# A minibinder against a histidine kinase

A proline sits in a loop between a strand and a helix of the target, a histidine kinase from Thermodesulfobacteriota. Around it lies the site for a 64-residue minibinder. All structures and all gains or losses in binding here are computed, and no experiment has checked them.

Target: MDLFQLREQFSRDGILMCFNGPFSHSIIEEIGIAIRNHLAAENIARMAVQDVFAVYIEMTQNARNYLTRRDISPAEAGSATIVIARRDEFYSVTSGNVILNDDVEQLRTRIDHIKAQAPDELKKLIRQQLRAEVQPGAMGAGIGLMEMAKRASGRLEYSVRPVDGRHSFFTLTAHI

Starting binder: MPRSYFLNVVRALFRYARERGLDDNIEIYIDDDGTVLVIFPNGWFLYFRASRSEVEELLRELRR

The predicted pose of the binder on its target:
């Protein structure tokens, strides 16, 4: 890849920041601070700033928690990626990370179910999930995906691309 | 002119890499418009925009 062509592509696509690497607590925190301050300086409505920031946190936490839980090393199985972009008055937050092929169908089913919900139904599901989190043996809440869908006004998009016989690359984009 | 606020991200990334012995052979590209691209040999990268003064501060810090 020619570096000059890469930089031209980033500028043309409205990319404000792109990070591919370890989603450590300190790195994710500093990126979050930088994003929040950058957006505040752009005279954007405070609610939009809060939505972009909240989605950024949820996406990075989901990726970080998954990679840790599946023992996927940033140096060996690939890194996670986060992209913040602006087109016109809208922002997009995109995350990507490696997932095991065994997890692909469960992830598709869950995201498709969330995307199919009307706004009022989504709010009901969030309330139900919060109550269920106190139940013994419950799998992780997954409220993050539903919160992202709520903040993106239902404009969540995802893709899964095969990498090898055990891994795929999952991307998630929220338009805010 | 608004600040980018991304220099602390670079500092955090370099600290993370140094603690793990991954801070060798890092390439840093800086354009006249303040575009910064940091590339690690293992494929990690960071892209952002910064002011001229922030770029100069970064370069001074990295000469250590």
């Amino acid at each position: 890849m020619d570096l000059f062509q890469l930089r031209e592509q980033f500028s043309r696509d409205g990319i404000l920041m792109c990070f591919n690497g370890p989603f450590s607590h300190s790195i994710i925190e500093e990126i979050g601070i930088a994003i929040r301050n950058h957006l505040a300086a752009e005279n954007i409505a405070r609610m939009a700033v809060q939505d972009v920031f909240a989605v950024y946190i949820e996406m990075t936490q989901n990726a970080r928690n998954y990679l840790t839980r599946r023992d996927i090393s940033p140096a060996e199985a690939g890194s996670a990626t986060i992209v913040i972009a602006r087109r016109d008055e809208f922002y997009s937050v995109t995350s990507g990370n490696v997932i095991l092929n065994d997890d692909v169908e469960q992830l598709r089913t869950r995201i498709d179910h969330i995307k199919a919900q009307a706004p009022d139904e989504l709010k009901k599901l969030i309330r139900q999930q919060l109550r269920a989190e106190v139940q013994p043996g419950a799998m992780g809440a997954g409220i993050g995906l539903m919160e992202m869908a709520k903040r993106a006004s239902g404009r969540l998009e995802y893709s899964v691309r095969p990498v090898d016989g055990r891994h795929s690359f999952f991307t998630l984009t929220a338009h805010i | 002119m608004p600040r980018s606020y991304f220099l602390n991200v670079v500092r955090a990334l370099f600290r993370y890499a140094r603690e793990r012995g991954l801070d060798d052979n890092i390439e840093i590209y800086i354009d006249d418009d303040g575009t910064v691209l940091v590339i690690f040999p293992n494929g990690w990268f960071l892209y952002f925009r910064a002011s001229r003064s922030e770029v100069e501060e970064l370069l001074r810090e990295l000469r250590r």

Each candidate is built from and compared with the template, the best design so far.

## The first helix and neighboring strands

What happens when the binder's first helix takes Tyr5 to His?

Result: Predicted stability is about the same, and the template stays. Like tyrosine, histidine lies against target Ala34 and Asn37. It also reaches Ile33 and hydrogen-bonds to Asn37, without evident benefit.

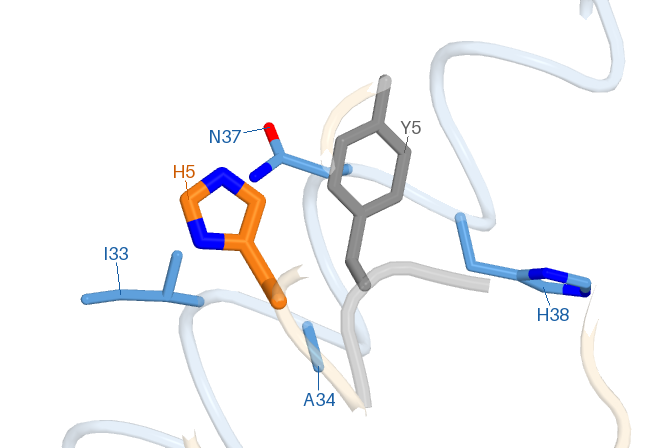
Tyr5 (gray) to His (orange), with target Ile33, Ala34 and Asn37 in blue. Only one of the repeated predictions is pictured each time, with dashes for its possible hydrogen bonds; the text counts only contacts that most of the models share.

How do Ala12 to Lys, Tyr29 to Lys and Phe48 to Tyr fare together?

Result: Neither gain nor loss is predicted, so none is kept. Lys12 trades contact with target Ile27 for a hydrogen bond to Ser26 and a salt bridge to Glu30. Lys29 still meets target Leu3, and Tyr48 only grazes the surface. Binder Gly43 loses its backbone hydrogen bond to target Asn20, perhaps offsetting the new bonds.

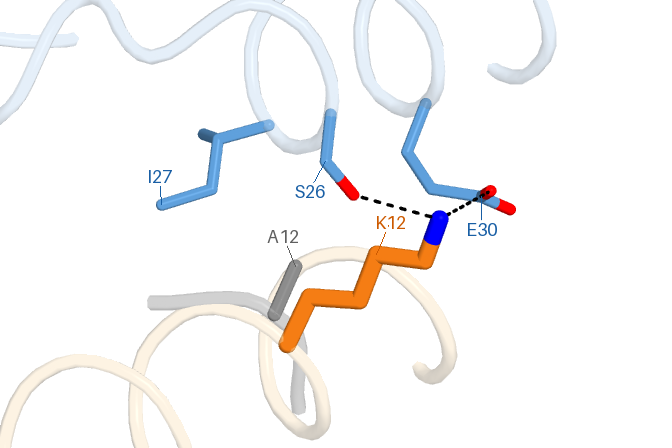
Ala12 to Lys, with target Ser26, Ile27 and Glu30.

What does Val9 to Ala do in the first helix?

Result: The substitution is predicted to be neutral and is set aside. Alanine touches target Glu30 and Ile31 as valine does, suggesting that one methyl group suffices.

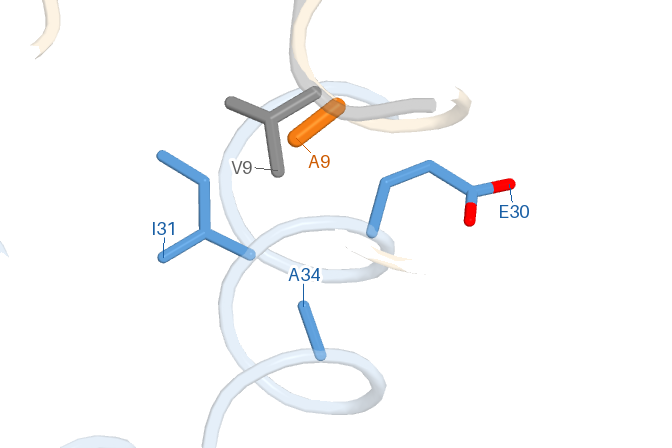
Val9 to Ala, beside target Glu30, Ile31 and Ala34.

What follows from Tyr5 to Gln, Ala12 to Tyr and Trp44 to Leu?

Result: A large predicted loss leaves the template in place. Gln5 keeps the same partners, while Tyr12 spreads onto target Ser26 and Glu30. Leu44 retains target Pro22 but exchanges Gly21 for Phe19. Crowding at binder position 12 or removal of the broad tryptophan ring could be responsible.

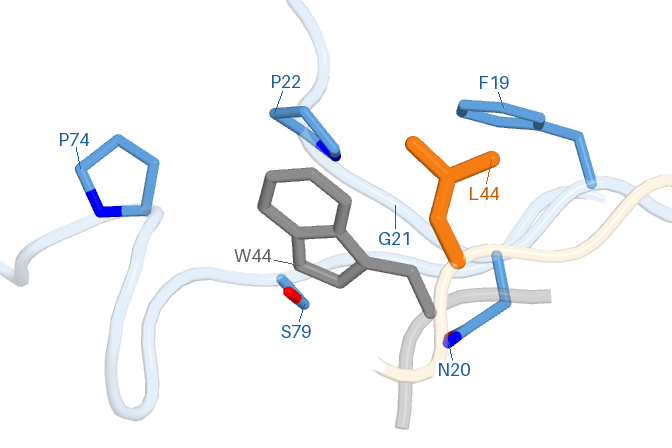
Trp44 to Leu, with target Phe19, Gly21 and Pro22.

## Around the target's strand and helix

What is the effect of Phe48 to Met in the binder's third strand?

Result: It is predicted to stabilize the complex, and this candidate becomes the template. Phenylalanine only brushes target Leu16, whereas methionine settles against Met17, plausibly because a flexible chain fits where a rigid ring cannot. Elsewhere, binder Tyr5 gains a hydrogen bond to target Asn37, and binder Phe6 leaves target Met17 and Ala34.

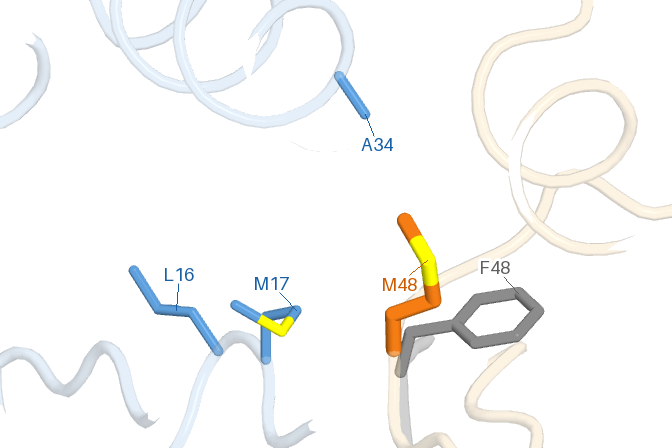
Phe48 to Met, with target Leu16, Met17 and Ala34.

How does Tyr5 to His behave on this template?

Result: Here it is predicted to destabilize the complex, so tyrosine stays. Both rings touch target Ile33, Ala34 and Asn37 and hydrogen-bond to Asn37, so the contacts do not explain the loss. A substitution's effect can depend on its background.

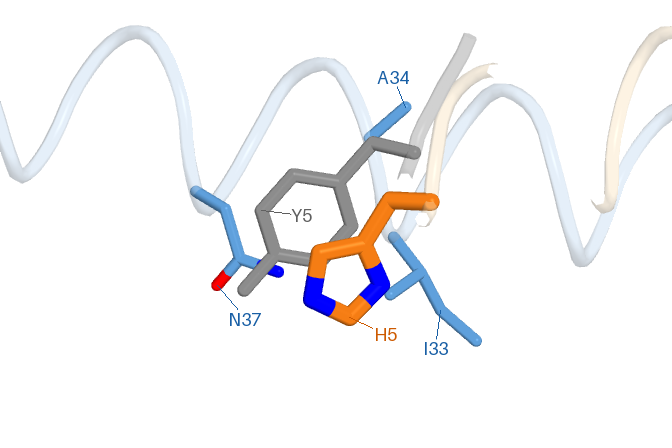
Tyr5 to His, beside target Ile33, Ala34 and Asn37.

## The binder's sheet and flanking helices

What comes of Tyr29 to Phe, Ile39 to Leu and Arg63 to Ala?

Result: Little change is predicted, and the template stands. Phe29 rests on target Leu3 without needing a hydroxyl. Leu39 gives up a marginal touch on that leucine, and position 63, in the binder's second helix, has no lasting target contact either way.

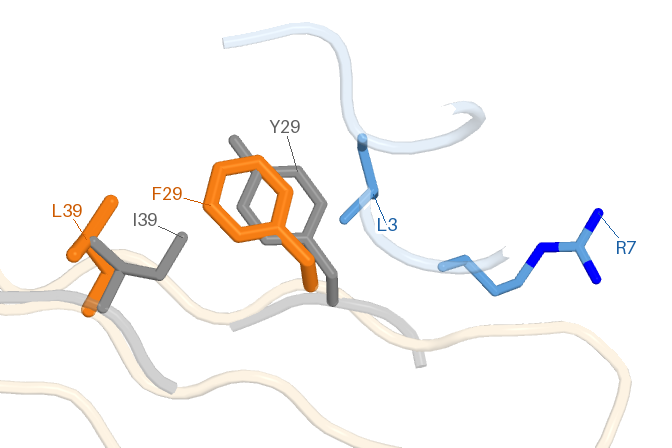
Tyr29 to Phe and Ile39 to Leu, with target Leu3 and Arg7.

How does the complex respond to Tyr5 to His, Tyr29 to Phe and Trp44 to Phe?

Result: The predicted loss is large, and all three are dropped. Phe44 still covers target Gly21 and Pro22 but lacks the indole NH that bonds to the backbone of Ala75. His5 loses target Asn37, while Phe29 keeps target Leu3. Position 44 may add to the histidine's cost, though it is not tested alone.

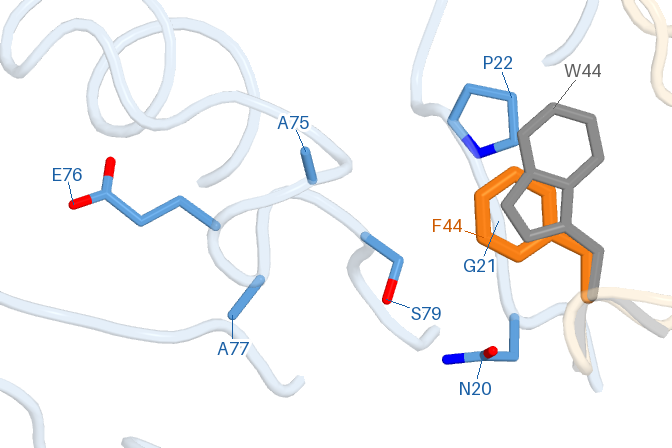
Trp44 to Phe, with target Gly21, Pro22 and Ala75.

What about Tyr5 to Phe, Tyr16 to Met and Leu37 to Asn?

Result: This candidate is predicted to destabilize the complex greatly and is discarded. Phe5 retains only target Ala34, Met16 loses target Ser24, and binder Trp44 separates from target Ala75. Binder Asn37 also puts a polar amide against the target's nonpolar Leu3. Any of these could contribute.

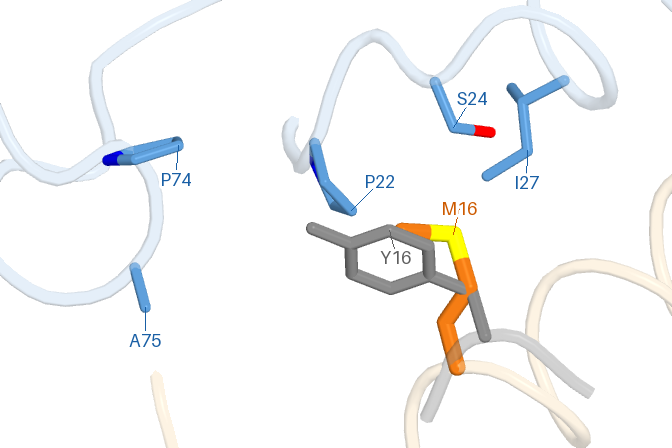
Tyr16 to Met, with target Pro22, Ser24 and Ile27.

What does Ile39 to Leu do alone, in the second strand?

Result: Predicted stability holds level, and isoleucine stays. Only a faint contact with target Leu3 disappears, and it apparently matters little.

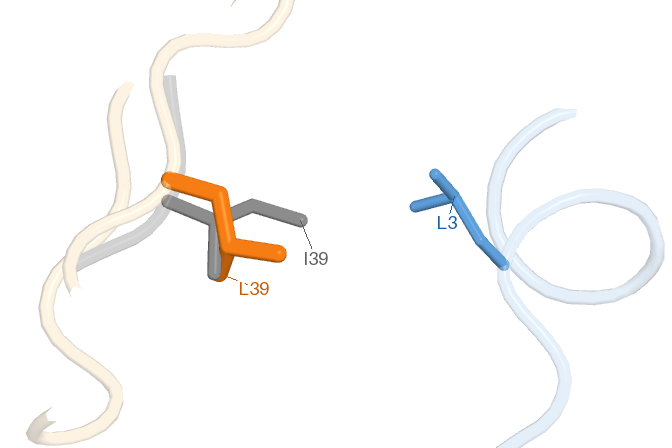
Ile39 to Leu, near target Leu3.

How do Asn8 to His, Phe45 to Ile and Tyr47 to Leu fare?

Result: They bring a predicted loss and are not kept. His8 still meets target Glu30, and positions 45 and 47 retain their backbone hydrogen bonds to target Asn20 and Cys18. However, Ile45 loses packing against target Phe10, Cys18 and Asn20, and Leu47 loses target Ile15. The aromatic rings probably supply coverage that strand pairing cannot replace.

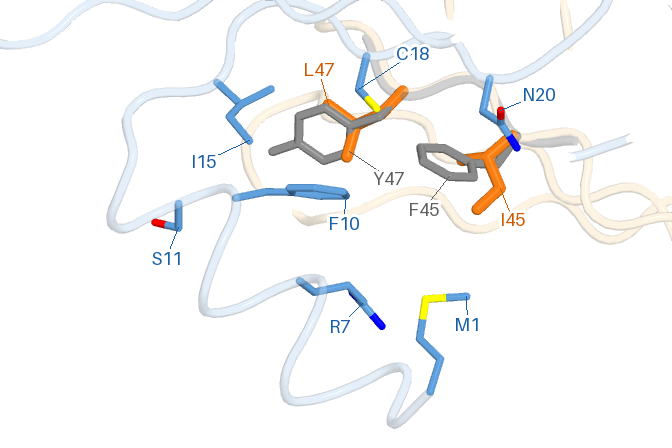
Phe45 to Ile and Tyr47 to Leu, with target Phe10, Ile15, Cys18 and Asn20.

What happens with Tyr16 to Arg, Tyr29 to Arg and Tyr47 to Arg?

Result: A large loss is predicted, and the template remains. The candidate cannot be placed reliably, so its contacts are unknown. The tyrosines cover mostly nonpolar target residues, including Pro22, Ile27, Leu3 and Phe10, and three positive charges may suit that surface poorly.

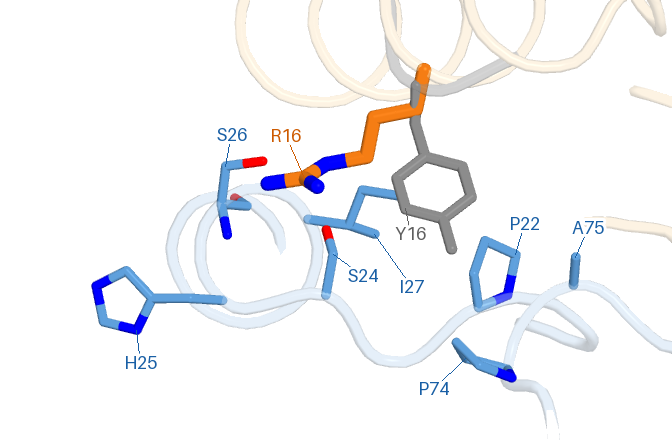
Tyr16 to Arg, laid onto the template's pose, with target Pro22, Ser24 and Ile27.

## The first helix and the end of the third strand

What follows from Tyr5 to His, Val9 to Ala and Arg49 to Val?

Result: Together they are predicted to stabilize the complex, giving a new template. Where Arg49 merely skims target Leu16, Val49 forms a backbone hydrogen bond with it and nestles against both Leu16 and His38. His5 bonds to target Glu30 instead of Asn37, Ala9 keeps its partners, and binder Met48 reaches target Ala34 and Ile35. Valine's preference for strands may help extend the pairing, but no candidate isolates its contribution.

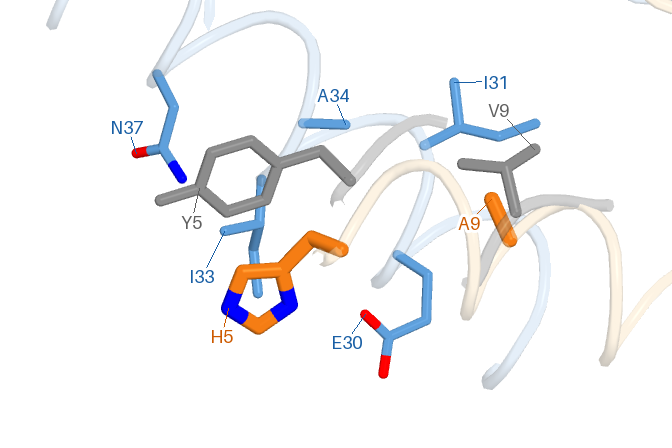
Tyr5 to His and Val9 to Ala, with target Glu30, Ile31, Ala34 and Asn37.

## Across the binder's sheet

What is the effect of Asp31 to His, Asn42 to Ser and Val55 to Ile?

Result: The prediction is essentially unchanged, so the template stays. His31 adds a hydrogen bond to target Arg7, while binder Gly43 loses its bond to target Asn20. Ser42 remains peripheral in its loop, and position 55 makes no persistent target contact.

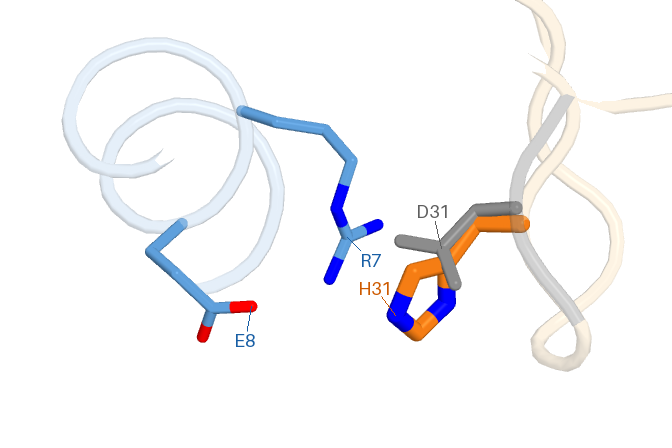
Asp31 to His, with target Arg7 and Glu8.

How do Tyr29 to Phe, Ile30 to Val and Leu46 to His fare?

Result: They are predicted to destabilize the complex sharply and are dropped. No dependable pose emerges. In the template, Ile30 hardly reaches target Arg7, whereas Leu46 lies against target Phe19 and Ile31. A polar histidine in that hydrophobic spot is a plausible but unproven cause.

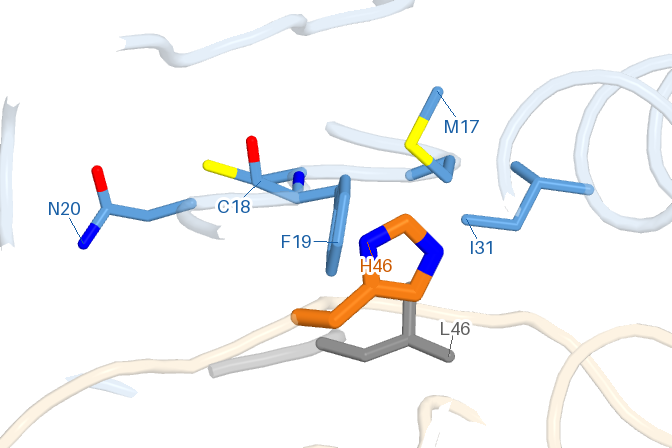
Leu46 to His, laid onto the template's pose, with target Met17, Phe19 and Ile31.

What does Tyr29 to Arg do alone, in the first strand?

Result: No appreciable change is predicted, and tyrosine is retained. Arginine also leans on target Leu3, presumably through its hydrocarbon stem. This suggests that the triple-arginine loss owes more to binder position 16 or 47, although the templates differ.

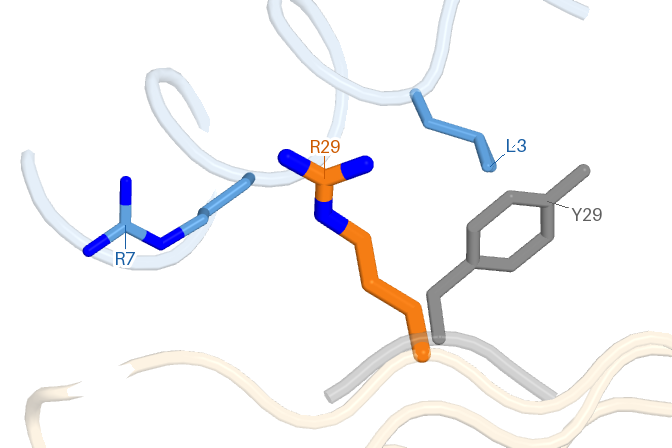
Tyr29 to Arg, with target Leu3 and Arg7.

## The whole interface

The best design carries Tyr5 to His, Val9 to Ala, Phe48 to Met and Arg49 to Val. It shows a large predicted gain over the start, with a confidently modelled interface.

Final binder: MPRSHFLNAVRALFRYARERGLDDNIEIYIDDDGTVLVIFPNGWFLYMVASRSEVEELLRELRR

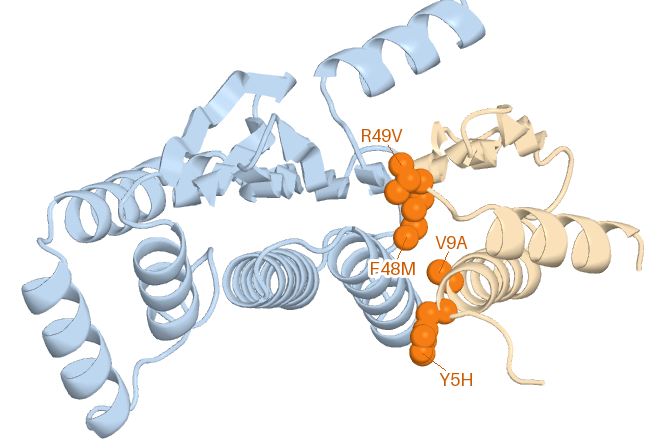
The final complex, with the target pale blue, the binder pale orange and substituted side chains as orange spheres.

The predictions favor a binder strand whose positions 45, 47 and 49 pair with the backbone of target Asn20, Cys18 and Leu16. Along it, they favor tryptophan at 44 over target Pro22, aromatic rings at 45 and 47, hydrophobic leucine at 46, flexible methionine at 48 and valine at 49. Of these, only methionine has support from a single substitution.

On the binder's helix, small Ala12, hydrophobic Leu13 and aromatic Tyr16 cover target Ile27 and its surroundings, while His5 appears in a predicted gain only alongside Ala9 and Val49. Binder positions 29 and 39 are tolerant. The predictions disfavor combinations that shrink the third strand's rings at 44, 45 and 47 or put polar groups on the central hydrophobic surface, and an extra hydrogen bond does not ensure a predicted gain.